# Recognition of a HicA-family toxin by a nanobody

A glutamate in a loop near the target's amino terminus lay within reach of all three complementarity-determining regions (CDRs) of the starting nanobody. The target was a HicA-family addiction module toxin from a Bacteroidales bacterium, possibly a single domain of it, and the site combined this acidic loop with hydrophobic residues from neighbouring helices.

Target sequence: MKFKIKINEDTSFSDIRLELENLRAAPVTEIPLNHLRKIIEFLGASEVPASGSSVRFRHHILDDHPYYHGYFQIHKIHKGGDKDQIKKNDYSRILHPTLITIIELLEK

Starting nanobody: QVQLVESGGGLVQPRGSLRLSCAASGFVGLIRGVSWYRQAPGKEREMVSTIGFFSGSLNYSDSVKGRFTISRDNAKNTVYLHMNSLKPEDTAVYYCNARYFRTSPWGQGTQVTVSS

This is the structural model for those sequences.
Amino acid sequence: MKFKIKINEDTSFSDIRLELENLRAAPVTEIPLNHLRKIIEFLGASEVPASGSSVRFRHHILDDHPYYHGYFQIHKIHKGGDKDQIKKNDYSRILHPTLITIIELLEK
Amino acid sequence: QVQLVESGGGLVQPRGSLRLSCAASGFVGLIRGVSWYRQAPGKEREMVSTIGFFSGSLNYSDSVKGRFTISRDNAKNTVYLHMNSLKPEDTAVYYCNARYFRTSPWGQGTQVTVSS
Repeated sequence: MKFKIKINEDTSFSDIRLELENLRAAPVTEIPLNHLRKIIEFLGASEVPASGSSVRFRHHILDDHPYYHGYFQIHKIHKGGDKDQIKKNDYSRILHPTLITIIELLEK
Repeated sequence: QVQLVESGGGLVQPRGSLRLSCAASGFVGLIRGVSWYRQAPGKEREMVSTIGFFSGSLNYSDSVKGRFTISRDNAKNTVYLHMNSLKPEDTAVYYCNARYFRTSPWGQGTQVTVSS
């Protein structure tokens, strides 16, 4: 399944919310990591060093959040090169709620 | 918040070159793109060039196409305007403007003067 949102300078947070829901509803077991990276970067986060299969991000809007303390992470499935994946269940359980929280904080 | 500071302006002879810098600070991760504008005395502010941070699109006004190049250095959070083949009509204050998710902050401007 190809993930087709085209993120550009005109993309709205409503467009991102729709894509995050489409990813949660998609009949897939894995989501391309690079697709999620585009969304995460668009929301203002940057990737930071991490060990092993961890993929870790920094977002300043989360600095005072009592759970996140400025950071969030998820584990990847290593496929090599640009082909790494995120388990759909981990996206739905961990990353989806985190990204919605970021959008809500940015919109306040 | 995001703040923008322009630099690199100055006095240059016709057909000379300058590089302008637009340095961003603050919550720079939310910048979607940067545009250069200019305003000559007695004229309205006009778009010169735009770079989109996600599409990679580059746009130039007709008056500067082929002479000016916009570029970005992500590591320094800086956008450049490389100006070549400068003409007296390029004399203006040059401003950078960020497309920042809910607002469009401006820098203070940098003067470019092309003397004949």

Numbering runs sequentially along each chain and follows no antibody scheme. All structures and binding changes described here were computed, not observed. Each candidate introduced substitutions into the template, meaning the best nanobody at that point.

## The acidic loop and the helical surface

The first candidate was S55L/R99Y. Binder Ser55 had hydrogen-bonded to target Glu9, while binder Arg99 bonded to that residue's backbone and formed a salt bridge with target Asp10. Scoring the pair suggested far poorer binding, and no reliable complex emerged. Removing both a hydroxyl and a positive charge probably left the acidic loop short of partners.

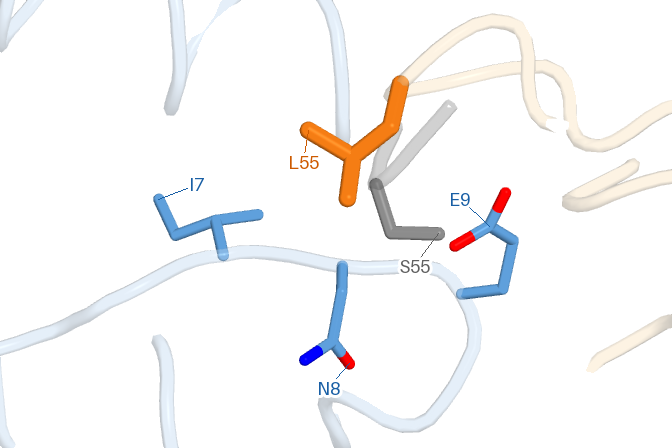
S55L beside target Ile7, Asn8 and Glu9, with the old side chain gray, the new one orange and target residues blue. Dashes in these pictures mark polar contacts in a single prediction; the text counts only contacts that most of the models share.

F27L/L30A altered CDR1, where Phe27 had rested against target His60, and Leu30 against target Gly44 and Leu106. Applied to the template, it was predicted to disfavor binding strongly. The nanobody could not be placed with confidence, perhaps because the smaller side chains no longer filled the space against the helices.

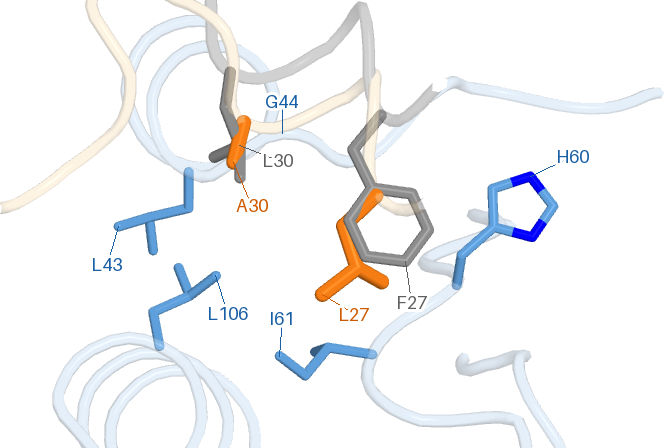
F27L/L30A near target Gly44, His60 and Leu106.

In G29S/F54E, binder Gly29 had only grazed target Glu41 and Gly44, whereas binder Phe54 had covered target Ile7, Asn8, Glu41 and Phe42. Benchmarked against the template, the variant ranked far lower for predicted binding. Its orientation was uncertain. A carboxylate would plausibly be unwelcome among hydrophobic and acidic neighbours, although the serine may have contributed.

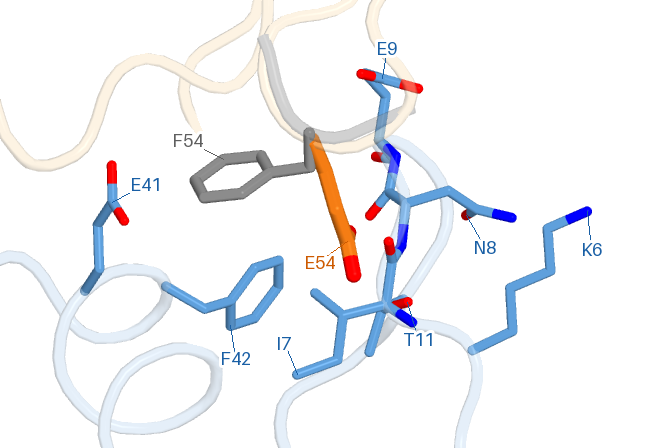
F54E overlaid on the template's pose, near target Ile7, Glu9, Glu41 and Phe42.

G52D/F54W enlarged the same phenylalanine and replaced binder Gly52, which had lightly touched target Glu9. The computed effect on binding was strongly negative, with no dependable pose. The aspartate may have repelled Glu9, or the indole may have crowded the site.

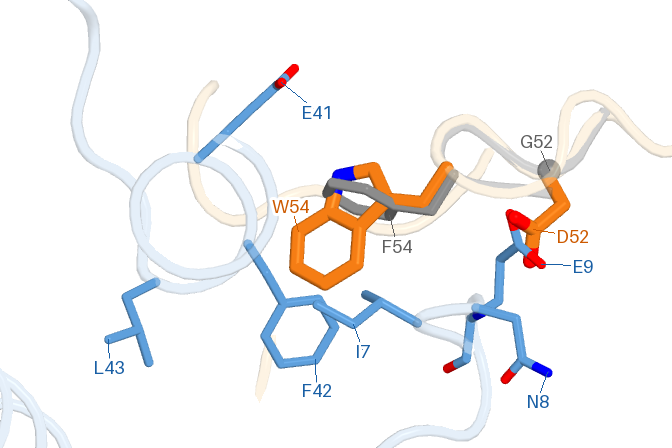
G52D/F54W overlaid on the template's pose, near target Glu9, Glu41 and Phe42.

L30G/F54K removed the binder leucine facing target Leu106 and the ring facing target Ile7 and Phe42. Scoring suggested much poorer binding and gave no convincing arrangement. Lysine might have complemented the nearby glutamates, but any such benefit apparently failed to offset the loss of hydrophobic packing.

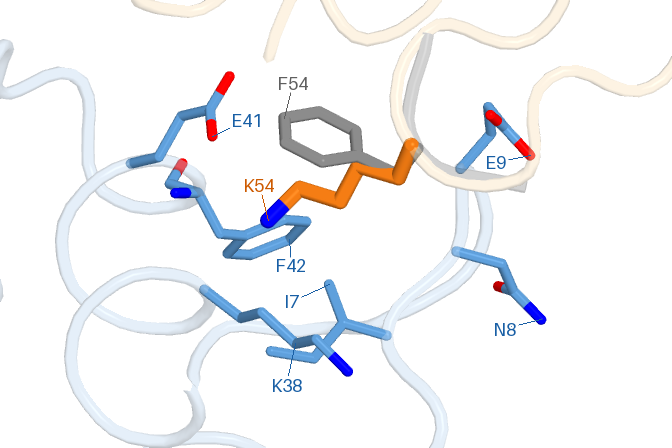
F54K overlaid on the template's pose, near target Ile7, Lys38, Glu41 and Phe42.

R32Q/R99W replaced the partner of target Asp10 along with binder Arg32, which had lain against target Glu9 and Phe42 and bonded to the backbone of target Thr11. In the model, these substitutions heavily disfavored binding. No trustworthy complex resulted, consistent with a need for positive charge opposite the acidic loop.

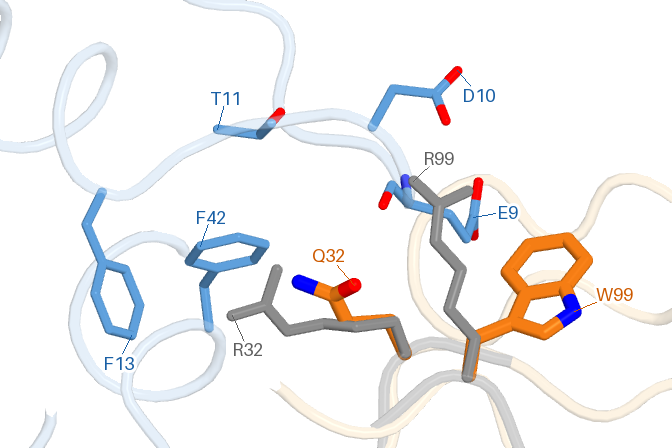
R32Q/R99W overlaid on the template's pose, near target Glu9, Asp10 and Thr11.

F27Y/L30D revisited the CDR1 residues that met target His60, Gly44 and Leu106. This variant ranked lower than the template for predicted binding. In a shifted pose, binder Tyr27 still touched His60, and Asp30 hydrogen-bonded to it but abandoned the leucine's contacts. Binder Arg32 exchanged its backbone partner, target Thr11, for target Phe42. The new polar contacts seemingly did not repay the lost hydrophobic ones.

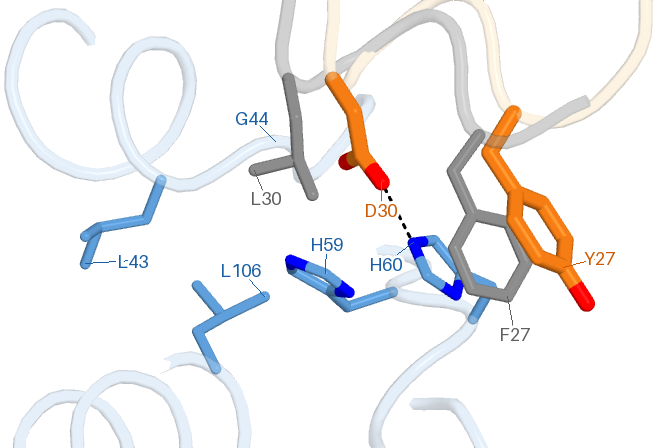
F27Y/L30D near target Gly44, His60 and Leu106.

R32E/R99M again replaced the binder arginines that engaged target Glu9, Asp10 and Thr11. Its modelled effect on binding was severely negative, and the complex was left undefined. Methionine could not form the salt bridge, and glutamate probably added repulsion from the loop.

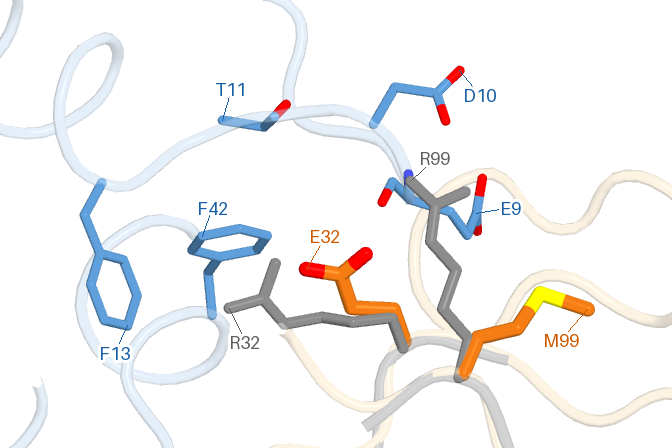
R32E/R99M overlaid on the template's pose, near target Glu9, Asp10 and Phe42.

## The CDR2 tip and the CDR3 contacts

F54I/S55T changed the binder ring lying over target Ile7, Asn8, Glu41 and Phe42, and the serine bonded to target Glu9. Scoring suggested better binding, and this candidate became the template. Binder Ile54 gave up Glu41 and Phe42 in this model but packed against Glu9. Binder Thr55 kept the serine's hydrogen bonds and added packing on Asn8 and Glu9, while binder Leu30 reached target Leu43. The β-branched pair may have fitted the loop more closely, though neither could be credited alone.

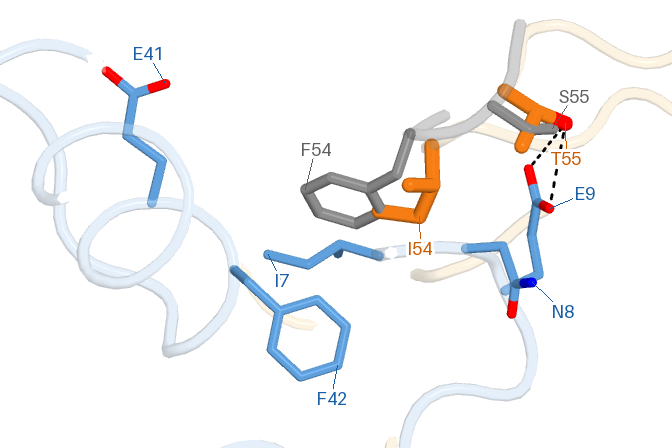
F54I/S55T beside target Ile7, Asn8 and Glu9.

F27I/T55V removed the ring touching target His60 and the hydroxyl bonded to target Glu9. Applied to the new template, it was predicted to disfavor binding. Binder Ile27 made no lasting contact, and Val55 kept its backbone bond to Glu9 but lost the side-chain bond. Valine resembles threonine in shape, so the missing hydroxyl was a likely cost, alongside the missing ring.

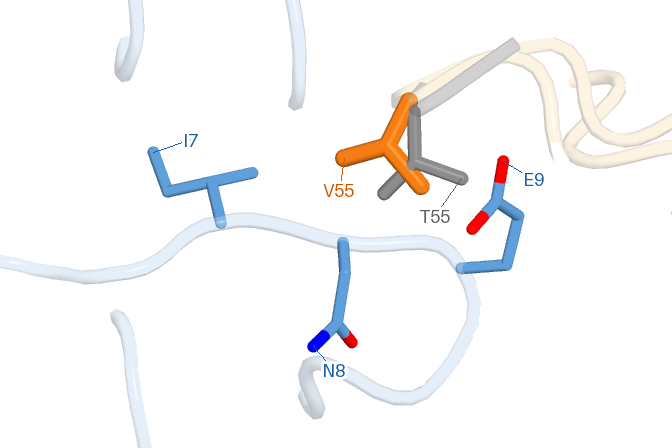
T55V beside target Ile7, Asn8 and Glu9.

T55K/F101V replaced the same threonine and binder Phe101, which had packed against target Phe13 and Leu106. The variant ranked far below the template for computed binding. Despite its charge, binder Lys55 formed no salt bridge with target Glu9, and Val101 reached only Phe13. Losing the hydroxyl bond together with the Leu106 contact probably explained the decline.

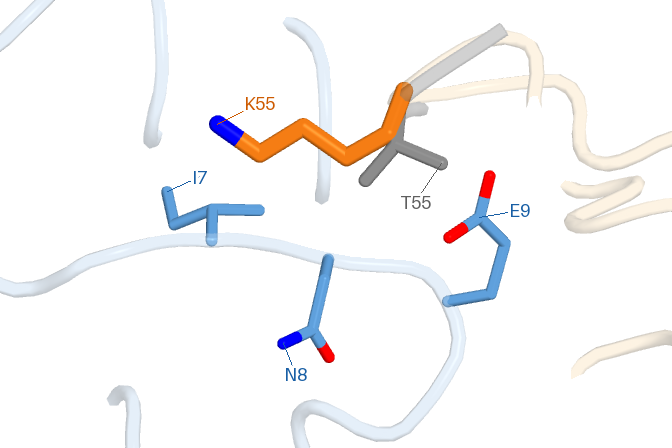
T55K beside target Ile7, Asn8 and Glu9.

In S57M/R99Y, binder Ser57 had scarcely met target Glu9, whereas Arg99 had supplied the salt bridge to target Asp10. The predicted effect on binding was strongly negative, without a credible pose. Every candidate lacking Arg99 had fared similarly, which implicated the arginine, although it was never replaced alone.

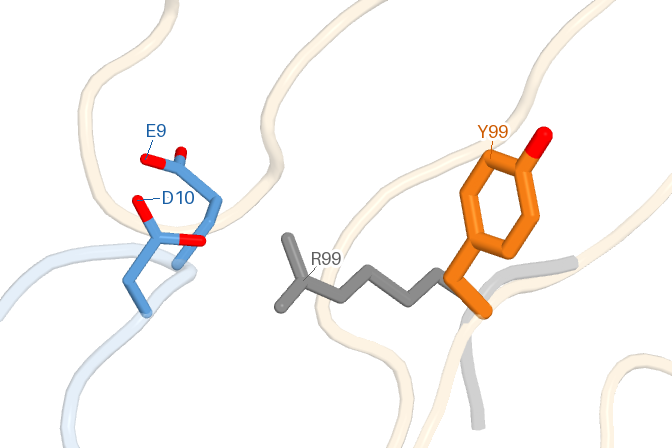
R99Y overlaid on the template's pose, beside target Glu9 and Asp10.

L58T/F101Y changed binder Leu58, which had no persistent target contact, and the ring facing target Phe13 and Leu106. Scoring pointed to better binding, and both substitutions were carried forward. Binder Tyr101 preserved the ring's packing, and Thr58 remained out of steady contact. The contacts did not explain the gain.

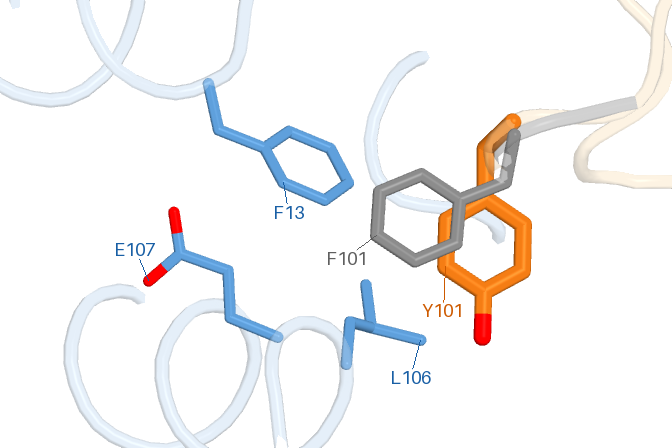
F101Y near target Phe13, Leu106 and Glu107.

## The flanks of the loop and the carboxyl terminus

G52H/S57K enlarged two binder residues at the fringe of target Glu9. Applied to the template, the pair was predicted to disfavor binding sharply, and no secure placement was found. Since both aspartate and histidine at position 52 accompanied large losses, lack of room or a need for glycine's flexibility was a possible cause.

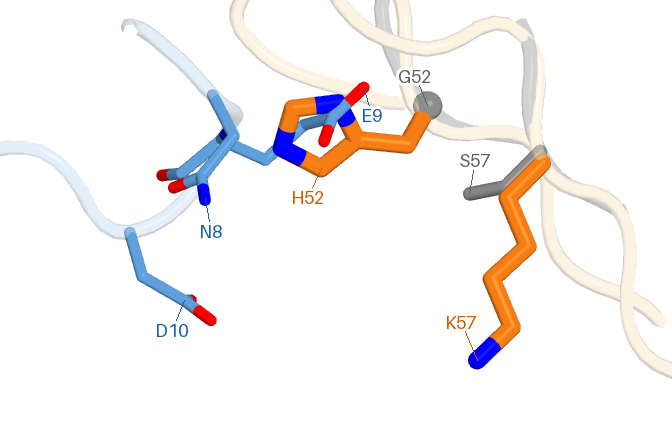
G52H/S57K overlaid on the template's pose, near target Asn8, Glu9 and Asp10.

L30R/F53V/I54Y/R102K spanned all three CDRs. Binder Leu30 had touched target Leu43, Gly44 and Leu106, the backbones of Phe53 and Ile54 had bonded to target Glu9, and Arg102 had bonded to the backbones of target Glu107 and Lys108. The variant ranked far lower for modelled binding, with no reliable geometry. A charge at hydrophobic position 30 and extra bulk at 54 were plausible but inseparable causes.

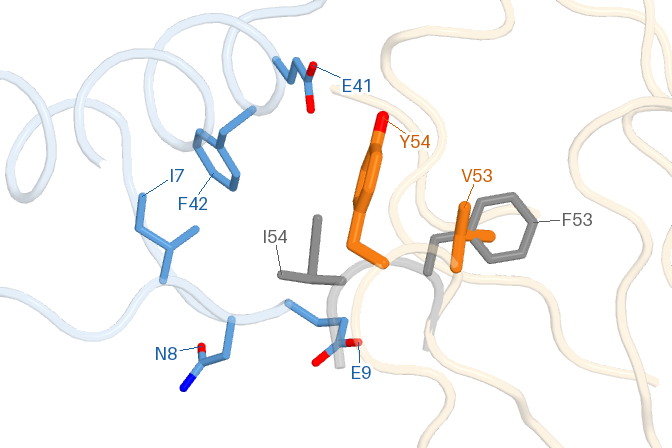
F53V/I54Y overlaid on the template's pose, near target Ile7, Glu9 and Phe42.

V28T/G33T/R102K/S104N combined the same replacement of Arg102 with changes at three binder positions lacking steady target contact. The computed effect on binding was positive, and this candidate became the template. Binder Thr33 now packed against target Glu9, Lys102 bonded to the backbones of target Leu106 and Lys108, and Phe27 gained target Gly44 and His59. The added packing may have helped, but no substitution was isolated.

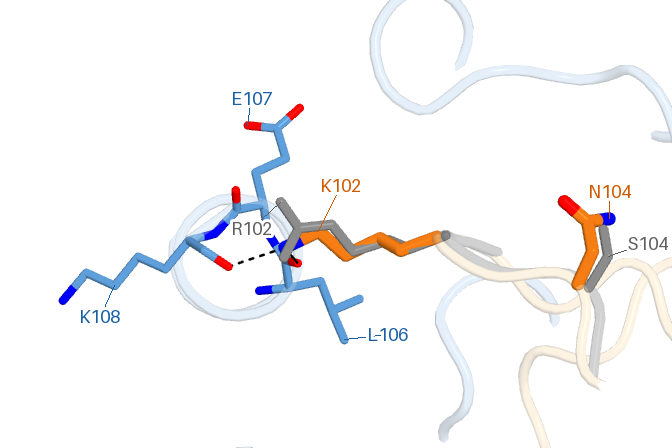
R102K/S104N near target Leu106, Glu107 and Lys108.

I54W/G56P replaced binder Ile54, by then touching target Ile7, Asn8, Glu9 and Phe42, and binder Gly56, which only brushed Glu9. Scoring suggested far poorer binding. Trp54 kept the isoleucine's contacts and added target Glu41, but the pose moved and binder Lys102 lost its bond to target Leu106. The bulky indole may have displaced the nanobody, or the proline, which made no stable contact, may have strained CDR2.

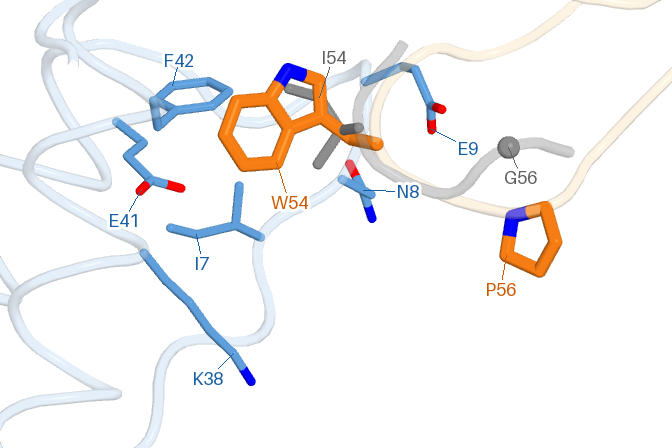
I54W/G56P near target Ile7, Glu9, Glu41 and Phe42.

## The interface as a whole

The best design carried V28T/G33T/F54I/S55T/L58T/F101Y/R102K/S104N. It ranked far above the starting nanobody for predicted binding, and its interface was modelled with confidence.

Final nanobody: QVQLVESGGGLVQPRGSLRLSCAASGFTGLIRTVSWYRQAPGKEREMVSTIGFITGSTNYSDSVKGRFTISRDNAKNTVYLHMNSLKPEDTAVYYCNARYYKTNPWGQGTQVTVSS

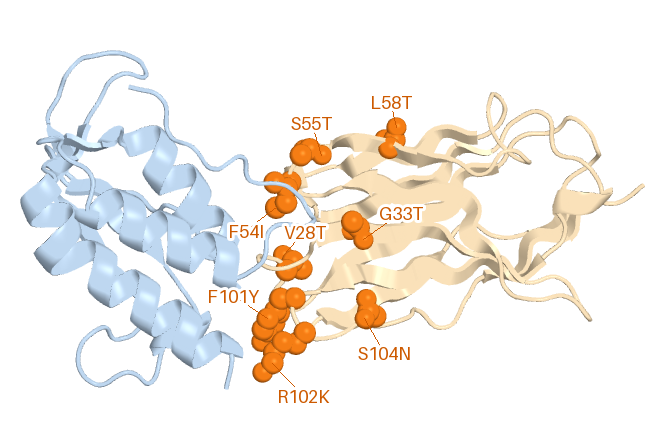
The final complex, with the target pale blue, the binder pale orange and side chains that differ from the start shown as orange spheres.

The predictions favored a binder that surrounded target Glu9 with backbone hydrogen bonds from positions 53 to 55, a compact hydrophobic residue at 54 and a small hydroxyl-bearing one at 55. Binder Thr33 added packing there, Arg99 paired with target Asp10, and Arg32 engaged target Phe42. On the helical surface, they favored an aromatic ring at binder position 27 against target His60, leucine at 30 against target Leu43 and Leu106, and an aromatic ring at 101 spanning target Phe13 and Leu106. A basic side chain at 102 reached the target's terminal backbone.

The predictions disfavored removing binder Arg32 or Arg99, shrinking 27 or 101, shrinking or charging 30, enlarging Gly52, losing the hydroxyl at 55, and placing a charge or a ring bulkier than phenylalanine's at 54. Because substitutions always came in groups, each of these preferences remained an inference.